# Fitting an antibody to a YolD-like protein

How can one binder suit a surface where acidic and basic side chains sit among exposed hydrophobic ones? This site on a Paenibacillus YolD-like family protein poses that problem for an antibody Fv. All structures and binding outcomes here are computed, not measured.

Target: MKSSANRENEKLAKVLSEALQDQKFIILKIYDENGDRQITGLITQIDQEFRRLKVSHEDGIDWIPLDDLLSAEIAINYTESFN

Starting design: VH: QVQLQQSGPELVKPGVSVKISCKASGYTFTSYEIYWVKQRPGQGLEWIGWIYIKDGSTKYNEKFKGKATLTADTSSSTASMQLSSLTSEDSAVYFCARELAFGLEYWGQGTSVTVSS VL: DIVLTQSPASLAVSLGQRATISCRASESLSLGNVNYLNWYQQKPGQPPKLLIYRASNLESGIPARFSGSGSRTDFTLTINPVEADDVATYYCQQDLTDPWTFGSGTKLEIK

A model of the two together, with the target as the first chain:
Amino acid sequence: MKSSANRENEKLAKVLSEALQDQKFIILKIYDENGDRQITGLITQIDQEFRRLKVSHEDGIDWIPLDDLLSAEIAINYTESFN
Amino acid sequence: QVQLQQSGPELVKPGVSVKISCKASGYTFTSYEIYWVKQRPGQGLEWIGWIYIKDGSTKYNEKFKGKATLTADTSSSTASMQLSSLTSEDSAVYFCARELAFGLEYWGQGTSVTVSS
Amino acid sequence: DIVLTQSPASLAVSLGQRATISCRASESLSLGNVNYLNWYQQKPGQPPKLLIYRASNLESGIPARFSGSGSRTDFTLTINPVEADDVATYYCQQDLTDPWTFGSGTKLEIK
């Protein structure tokens, strides 16, 4: 029987894969000791060896450790221009 | 507004090293990756590697490991590439470029390196 | 490494006509519905300039007479109509798989 953590990880992986494959904007909630962060952008790379995501947004690039990722969802009705 | 200004041409002897600089302006330097590309005369373009300025992490084309070393100085907004143990094969124009999501949008003007005996 | 083979190596086109440049990849450049193939223009003494990203998306500031098409392994850059300012070398580039690789280039001339 899979644990709740394993089911949540499978669901997260599916959303991330969809966002990458279709280049959809994604909303990420990220753990931080001083309060959770939220980032909206495009996943441009998943580095499975080092277990991190490259997220590109209007103000730059963030590499997000997968272990810090709390949730992910496809952003509907979101638009962002890149410089 | 976004600009990448590279250092001037280099004429050097075989066996020495050279450092090419790429000074960024018009954007938040630490928030982006800087890519380096080689172009030999009459030949195409080769990706050398990139550096993510925020944490200094790098990725190299295996072809250039041991040849190229990528660094950055955030206080001067300057990315640099050192080419070591130069040979005539290293004679080329070298470009820095910035990537955000889709291709290399901003390029430096290029730095010509000529290795002659 | 993914090899990108461009054809023709050079081509001469009359002003006002259509130019078509091919890029063939040794492996698929598709992940899902996205093709990781970019096109660049380079004039002598200048850096490359991004024209098209993800096979068919026109970069901001690039004239609409440039277009890209194709998928998986076969891609095309079309310039229609060709203008004098288009004399340059054109490169395709893949950014799906490390190392990122460039095509051999296609030189466009006016005849």
């Amino acid at each position: 029987m899979k644990s709740s953590a394993n089911r949540e990880n499978e669901k997260l992986a599916k959303v991330l894969s969809e966002a990458l494959q279709d280049q959809k904007f994604i909303i990420l909630k990220i753990y931080d000791e001083n309060g959770d962060r939220q980032i909206t952008g495009l996943i441009t790379q998943i580095d499975q060896e080092f277990r991190r995501l490259k997220v590109s947004h209007e103000d730059g690039i963030d590499w997000i450790p997968l272990d810090d990722l709390l949730s992910a969802e496809i952003a509907i009705n979101y638009t962002e221009s890149f410089n | 507004q976004v600009q990448l200004q590279q250092s001037g041409p280099e004429l050097v002897k075989p066996g020495v090293s050279v450092k090419i600089s790429c000074k960024a302006s018009g954007y938040t330097f630490t928030s982006y990756e800087i890519y380096w590309v080689k172009q030999r005369p009459g030949q195409g373009l080769e990706w050398i590697g990139w550096i993510y300025i925020k944490d200094g992490s790098t990725k190299y084309n295996e072809k250039f490991k041991g040849k190229a070393t990528l660094t950055a100085d955030t206080s001067s907004s300057t990315a640099s590439m050192q080419l070591s143990s130069l040979t005539s094969e290293d004679s080329a124009v070298y470009f820095c470029a910035r990537e955000l999501a889709f291709g290399l949008e901003y390029w430096g003007q290029g730095t010509s390196v000529t290795v002659s005996s | 490494d993914i090899v990108l083979t461009q054809s023709p190596a050079s081509l001469a086109v009359s002003l006002g006509q259509r130019a078509t440049i091919s890029c063939r990849a040794s492996e698929s450049l598709s992940l899902g519905n996205v093709n990781y193939l970019n096109w660049y223009q380079q004039k002598p003494g200048q850096p490359p300039k991004l024209l098209i990203y993800r096979a068919s998306n026109l970069e901001s500031g690039i004239p609409a007479r440039f277009s890209g098409s194709g998928s998986r392994t076969d891609f095309t850059l079309t310039i229609n109509p060709v203008e004098a300012d288009d004399v340059a070398t054109y490169y395709c580039q893949q950014d799906l798989t490390d190392p990122w690789t460039f095509g051999s280039g296609t030189k466009l001339e006016i005849k």

HC and LC mark the binder's heavy and light chains, each numbered sequentially; unprefixed residues are the target's. Each trial mutates the parent, the best design so far.

## Trial 1: HC Y32L, HC D55P, LC G32T

Would these mutations help or hurt the interaction?

Prediction: Hurt, badly. In the parent, HC Y32 rests on G60, HC D55 pairs with R52, and LC G32 grazes Q21. The variant cannot be placed reliably. Losing a ring and a charge while constraining CDR-H2 with proline may contribute.

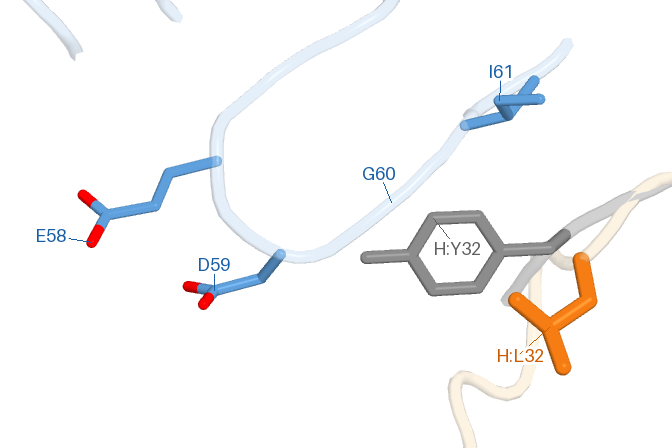
HC Y32L overlaid on the parent's pose near D59, G60 and I61, with the old side chain gray, the new orange and target residues blue. Only one of the repeated predictions is pictured each time, with dashes for its possible hydrogen bonds; the discussion ignores those that don't recur across predictions.

## Trial 2: HC R98E, HC A101T, HC F102V

Could these CDR-H3 mutations boost affinity?

Prediction: No, binding likely falls sharply. HC F102 originally covers L42 and F82, while the other two positions make glancing contact. No dependable pose emerges, but valine's shorter reach and the charge reversal are plausible causes.

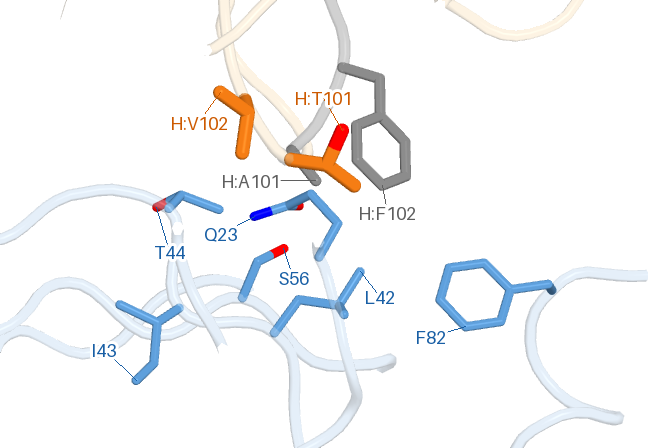
HC A101T and HC F102V near L42, T44, S56 and F82.

## Trial 3: HC R98N, HC L100S

Does this variant bind better or worse than the parent?

Prediction: Far worse. The parent's HC L100 lies against S56, G60 and F82, and HC R98 brushes N83. Serine may leave a gap, although the variant's placement is too uncertain to tell.

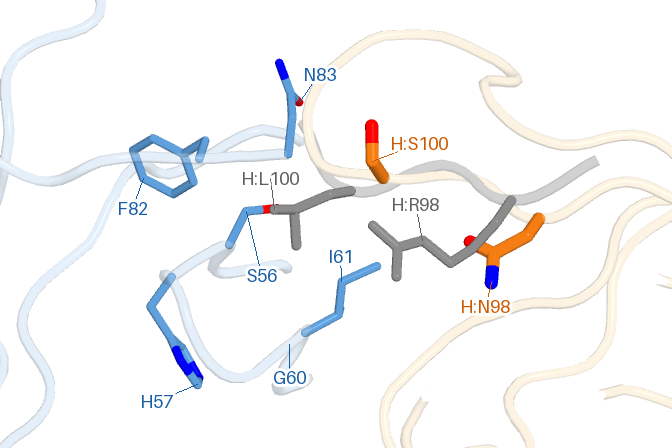
HC L100S and HC R98N near S56, G60, F82 and N83.

## Trial 4: HC L100Q, LC Y36W

Can this pair out-bind the parent?

Prediction: Yes, it can. HC Q100 gives up the S56 and G60 contacts but stays against F82 and hydrogen-bonds to its backbone. In CDR-L1, LC W36 presses on Q23 and T44, where tyrosine only skimmed the target. Together these gains appear to outweigh losing the HC D55 salt bridge to R52. Both mutations carry forward.

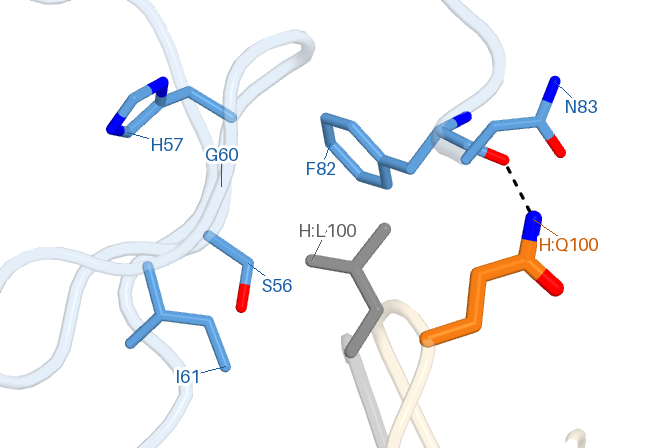
HC L100Q near S56, G60 and F82.

## Trial 5: HC F102L, LC D98S

Would these substitutions help or hurt?

Prediction: Neither, really. HC L102 keeps L42 but loses Q23 and T44, while LC S98 drops a faint Q45 contact. Hydrophobic cover of L42 may be enough. The parent stays.

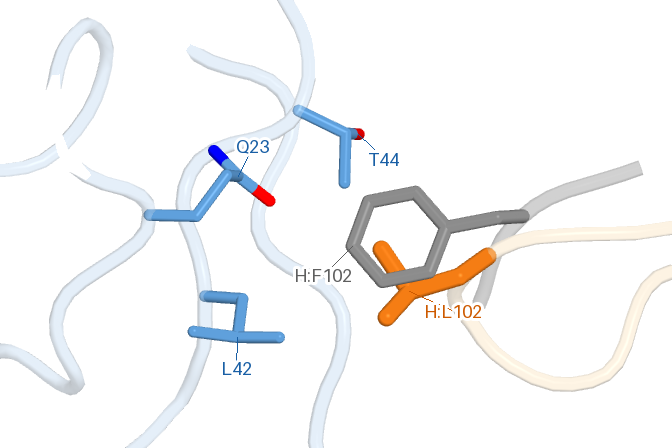
HC F102L near Q23, L42 and T44.

## Trial 6: LC G32L, LC D98Y

Could this pair boost affinity?

Prediction: Yes, it likely does. Where glycine grazed Q21, LC L32 settles against helix residues S17 and L20. In CDR-L3, LC Y98 leans on D47, replacing an acid near an acidic patch. Either may help, as may a new salt bridge from HC K59 to D47, though LC N33 loses its hydrogen bonds. Both mutations are kept.

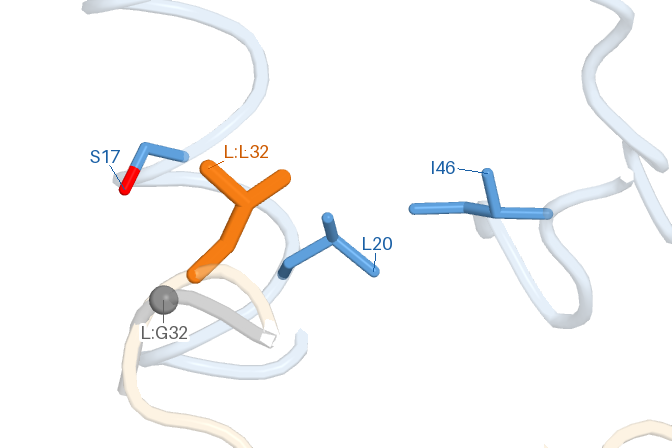
LC G32L near S17, L20 and I46, with the old binder overlaid on the new pose.

## Trial 7: LC V34Y, LC N57S

Is binding better or worse with these mutations?

Prediction: Much worse. LC Y34 adds hydrogen bonds to the L20 and Q23 backbones, but LC S57 and LC Y53 lack the parent's bonds to Q23, and HC K59 loses D47. The bulkier ring may disturb the fit, or serine may be too short.

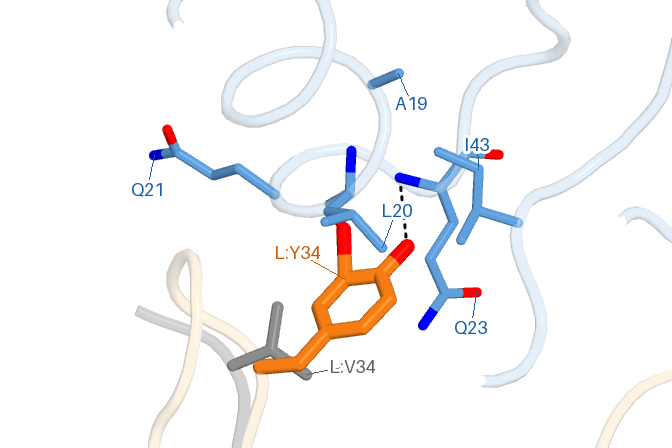
LC V34Y near L20, Q21 and Q23.

## Trial 8: LC L31I, LC V34I, LC Y53R

Can this variant out-bind the parent?

Prediction: No, it falls far short. LC I31 loses leucine's hold on I46 and Q48, and framework residue LC R53 loses tyrosine's bond to Q23. LC I34 keeps L20 but trades Q21 for Q23. Side-chain shape may matter here as well as hydrophobicity.

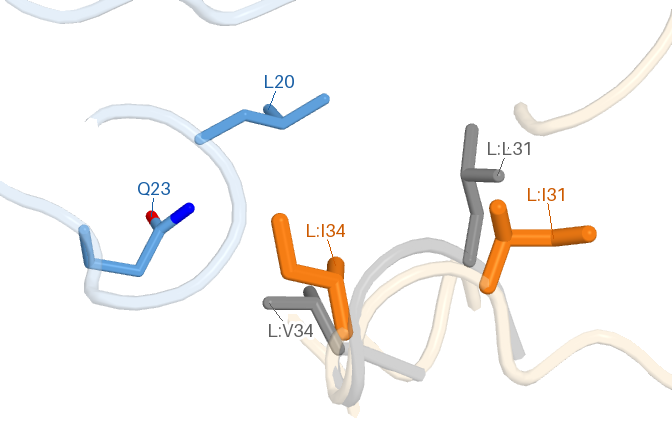
LC V34I and LC L31I with L20 and Q23, the old binder overlaid on the new pose.

## Trial 9: HC S31N, HC S57E, LC E59N

Would this trio help or hurt the interaction?

Prediction: Help. HC N31 keeps serine's bonds to the target backbone and adds one to the D59 side chain, which HC T28 also engages. HC E57 forms a salt bridge with R52 from a previously idle CDR-H2 position. Better polar pairing probably explains the gain, since LC position 59 has no steady contact before or after. All three carry forward.

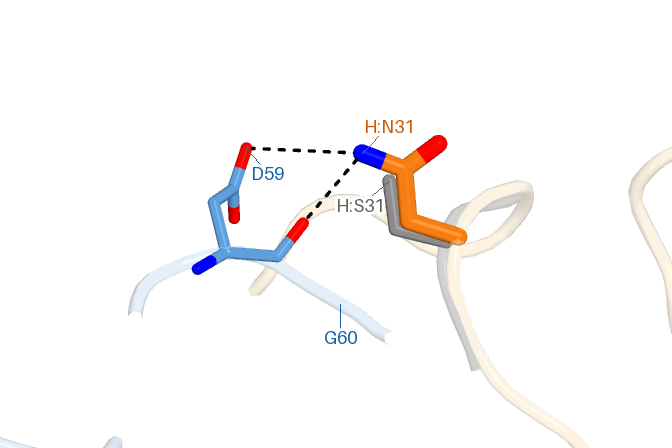
HC S31N near D59 and G60.

## Trial 10: HC E57R, LC R54I, LC D95G

Could these mutations raise affinity?

Prediction: No, it likely stays level. HC R57 turns the R52 salt bridge into a meeting of like charges, LC G95 loses a backbone bond to Q45, and LC position 54 remains peripheral. New packing elsewhere on I61, L20 and A13 may compensate, but the contacts do not clearly explain the tie. The parent stays.

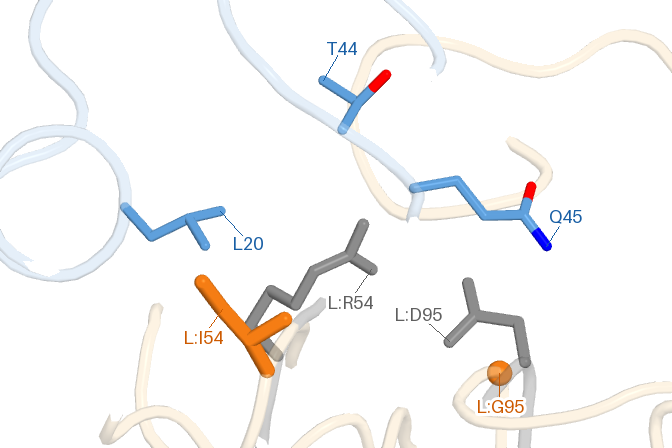
LC R54I and LC D95G near L20, T44 and Q45.

## Trial 11: HC E33Y, LC R54H

Does this pair bind better or worse than the parent?

Prediction: Far worse. The parent's HC E33 pairs with target K54, lies against I61 and hydrogen-bonds to W63, whereas LC R54 merely brushes T44. Losing the acid is the likelier cause, though no reliable pose confirms it.

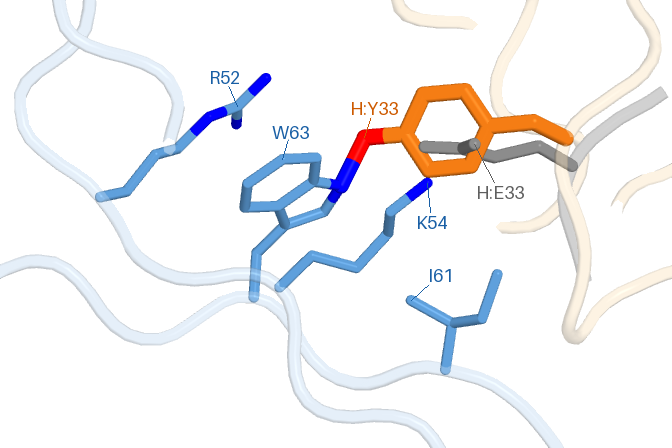
HC E33Y near target K54, I61 and W63.

## Trial 12: HC N31D, HC E57W

Can this variant beat the parent?

Prediction: No, it trails by a wide margin. HC D31 puts an acid against D59, and the hydrogen bonds to that residue disappear, suggesting repulsion. HC W57 exchanges the salt bridge for packing against F50, R52 and W63.

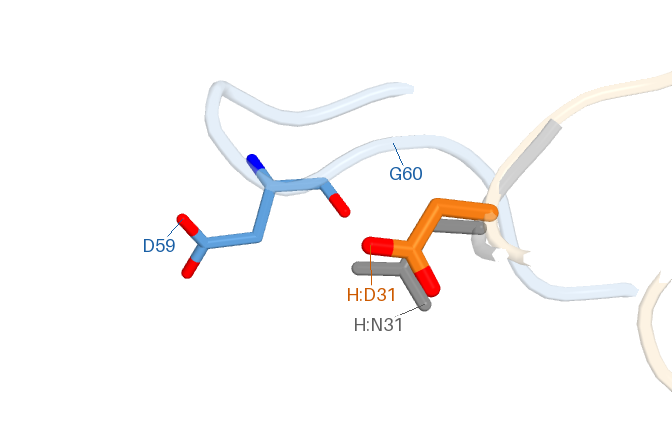
HC N31D near D59 and G60.

## Trial 13: HC R98L, LC D95E

Would these changes help or hurt?

Prediction: Hurt. HC L98 cannot supply arginine's hydrogen bond to the N83 backbone, and HC Q100 lets go of F82. LC E95 loses the backbone bond to Q45. Since trial 10 tolerates that last loss, the loosened target C-terminus may matter more.

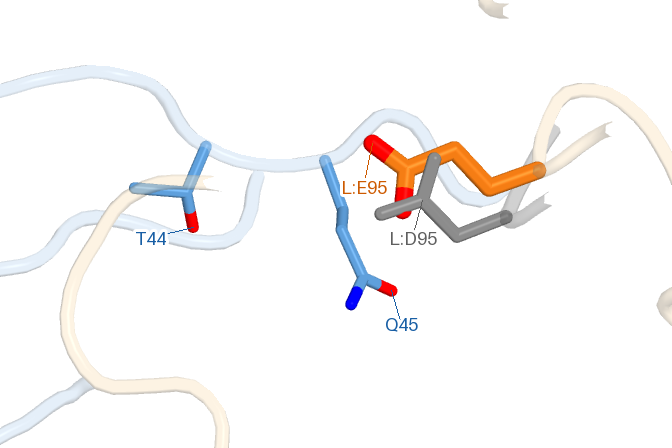
LC D95E near T44 and Q45.

## Trial 14: HC R98H, LC Y98E

Could this pair strengthen binding?

Prediction: No, it likely weakens it. HC H98 also loses the N83 bond. LC E98 replaces a ring lightly touching D47 and W63 with a negative charge beside D47 and E49, which probably repel it.

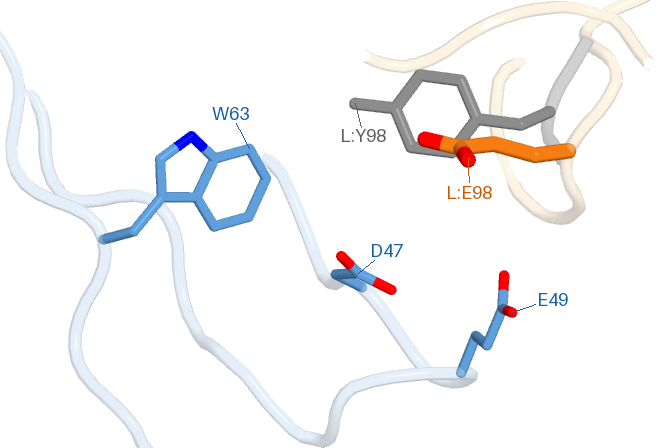
LC Y98E near D47, E49 and W63.

## Trial 15: HC W50Y, HC E99Q, LC L31M

Is this variant a better or worse binder?

Prediction: Worse; binding drops. HC Y50 trades W63 packing for a hydrogen bond to R52, and HC Q99 reduces a salt bridge with target K54 to a hydrogen bond. LC M31 retains I46 and Q48, so suspicion falls on the heavy chain.

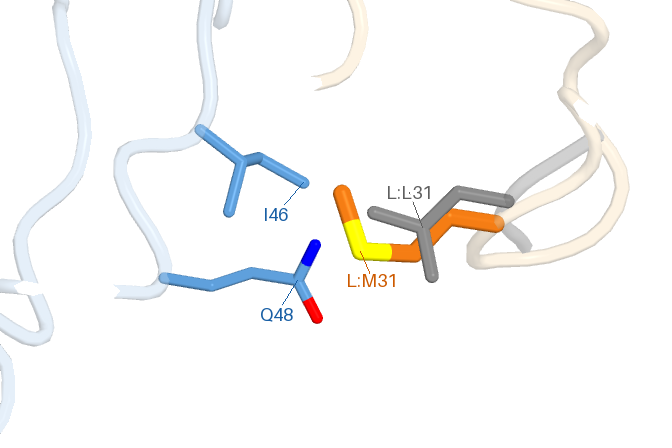
LC L31M near I46 and Q48.

## Trial 16: HC T28N, HC E57Q, LC L31G

Can this trio out-bind the parent?

Prediction: No, it falls short. HC N28 loses the D59 bond, HC Q57 holds R52 without charge pairing, and LC G31 surrenders most packing against I46 and Q48. Any of these losses could contribute.

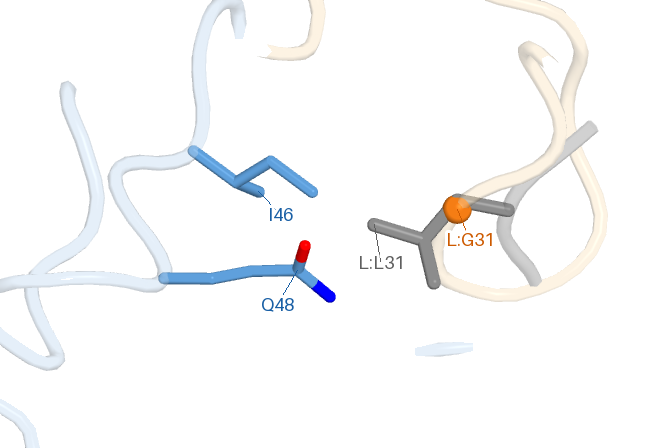
LC L31G near I46 and Q48.

## Which design comes out best?

The trial 9 design does, with predicted binding far better than the start. It carries HC S31N, HC S57E, HC L100Q, LC G32L, LC Y36W, LC E59N and LC D98Y. None was tested alone, so individual contributions remain uncertain.

Final design: VH: QVQLQQSGPELVKPGVSVKISCKASGYTFTNYEIYWVKQRPGQGLEWIGWIYIKDGETKYNEKFKGKATLTADTSSSTASMQLSSLTSEDSAVYFCAREQAFGLEYWGQGTSVTVSS VL: DIVLTQSPASLAVSLGQRATISCRASESLSLLNVNWLNWYQQKPGQPPKLLIYRASNLNSGIPARFSGSGSRTDFTLTINPVEADDVATYYCQQDLTYPWTFGSGTKLEIK

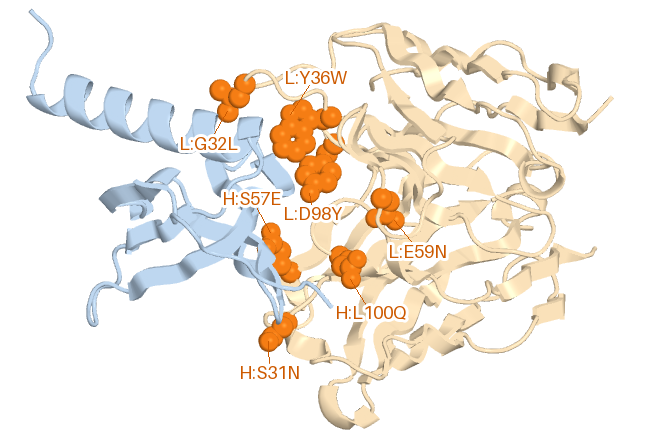
The final complex, with the target pale blue, the binder pale orange and mutated side chains as orange spheres.

## What does this target want from a binder?

On the heavy chain, the predictions favor matched polar groups: acids at HC 33 and HC 99 for target K54, neutral hydrogen-bond donors at HC 28 and HC 31 for D59, and HC R98 and HC Q100 for the C-terminal backbone. An acid at HC 57 suits R52 but appears dispensable.

They also favor well-fitted hydrophobic cover: aromatics at HC 50 and HC 52 against W63, phenylalanine or leucine at HC 102 over L42, and LC L31, LC L32, LC V34 and LC W36 across the surface around L20 and I46.

The modelled setbacks, all from combined mutations, argue against placing acids beside D59, D47 or E49, removing the acids facing target K54, shrinking HC 100 to serine or HC 102 to valine, and enlarging LC 34 while sacrificing side-chain hydrogen bonds to Q23.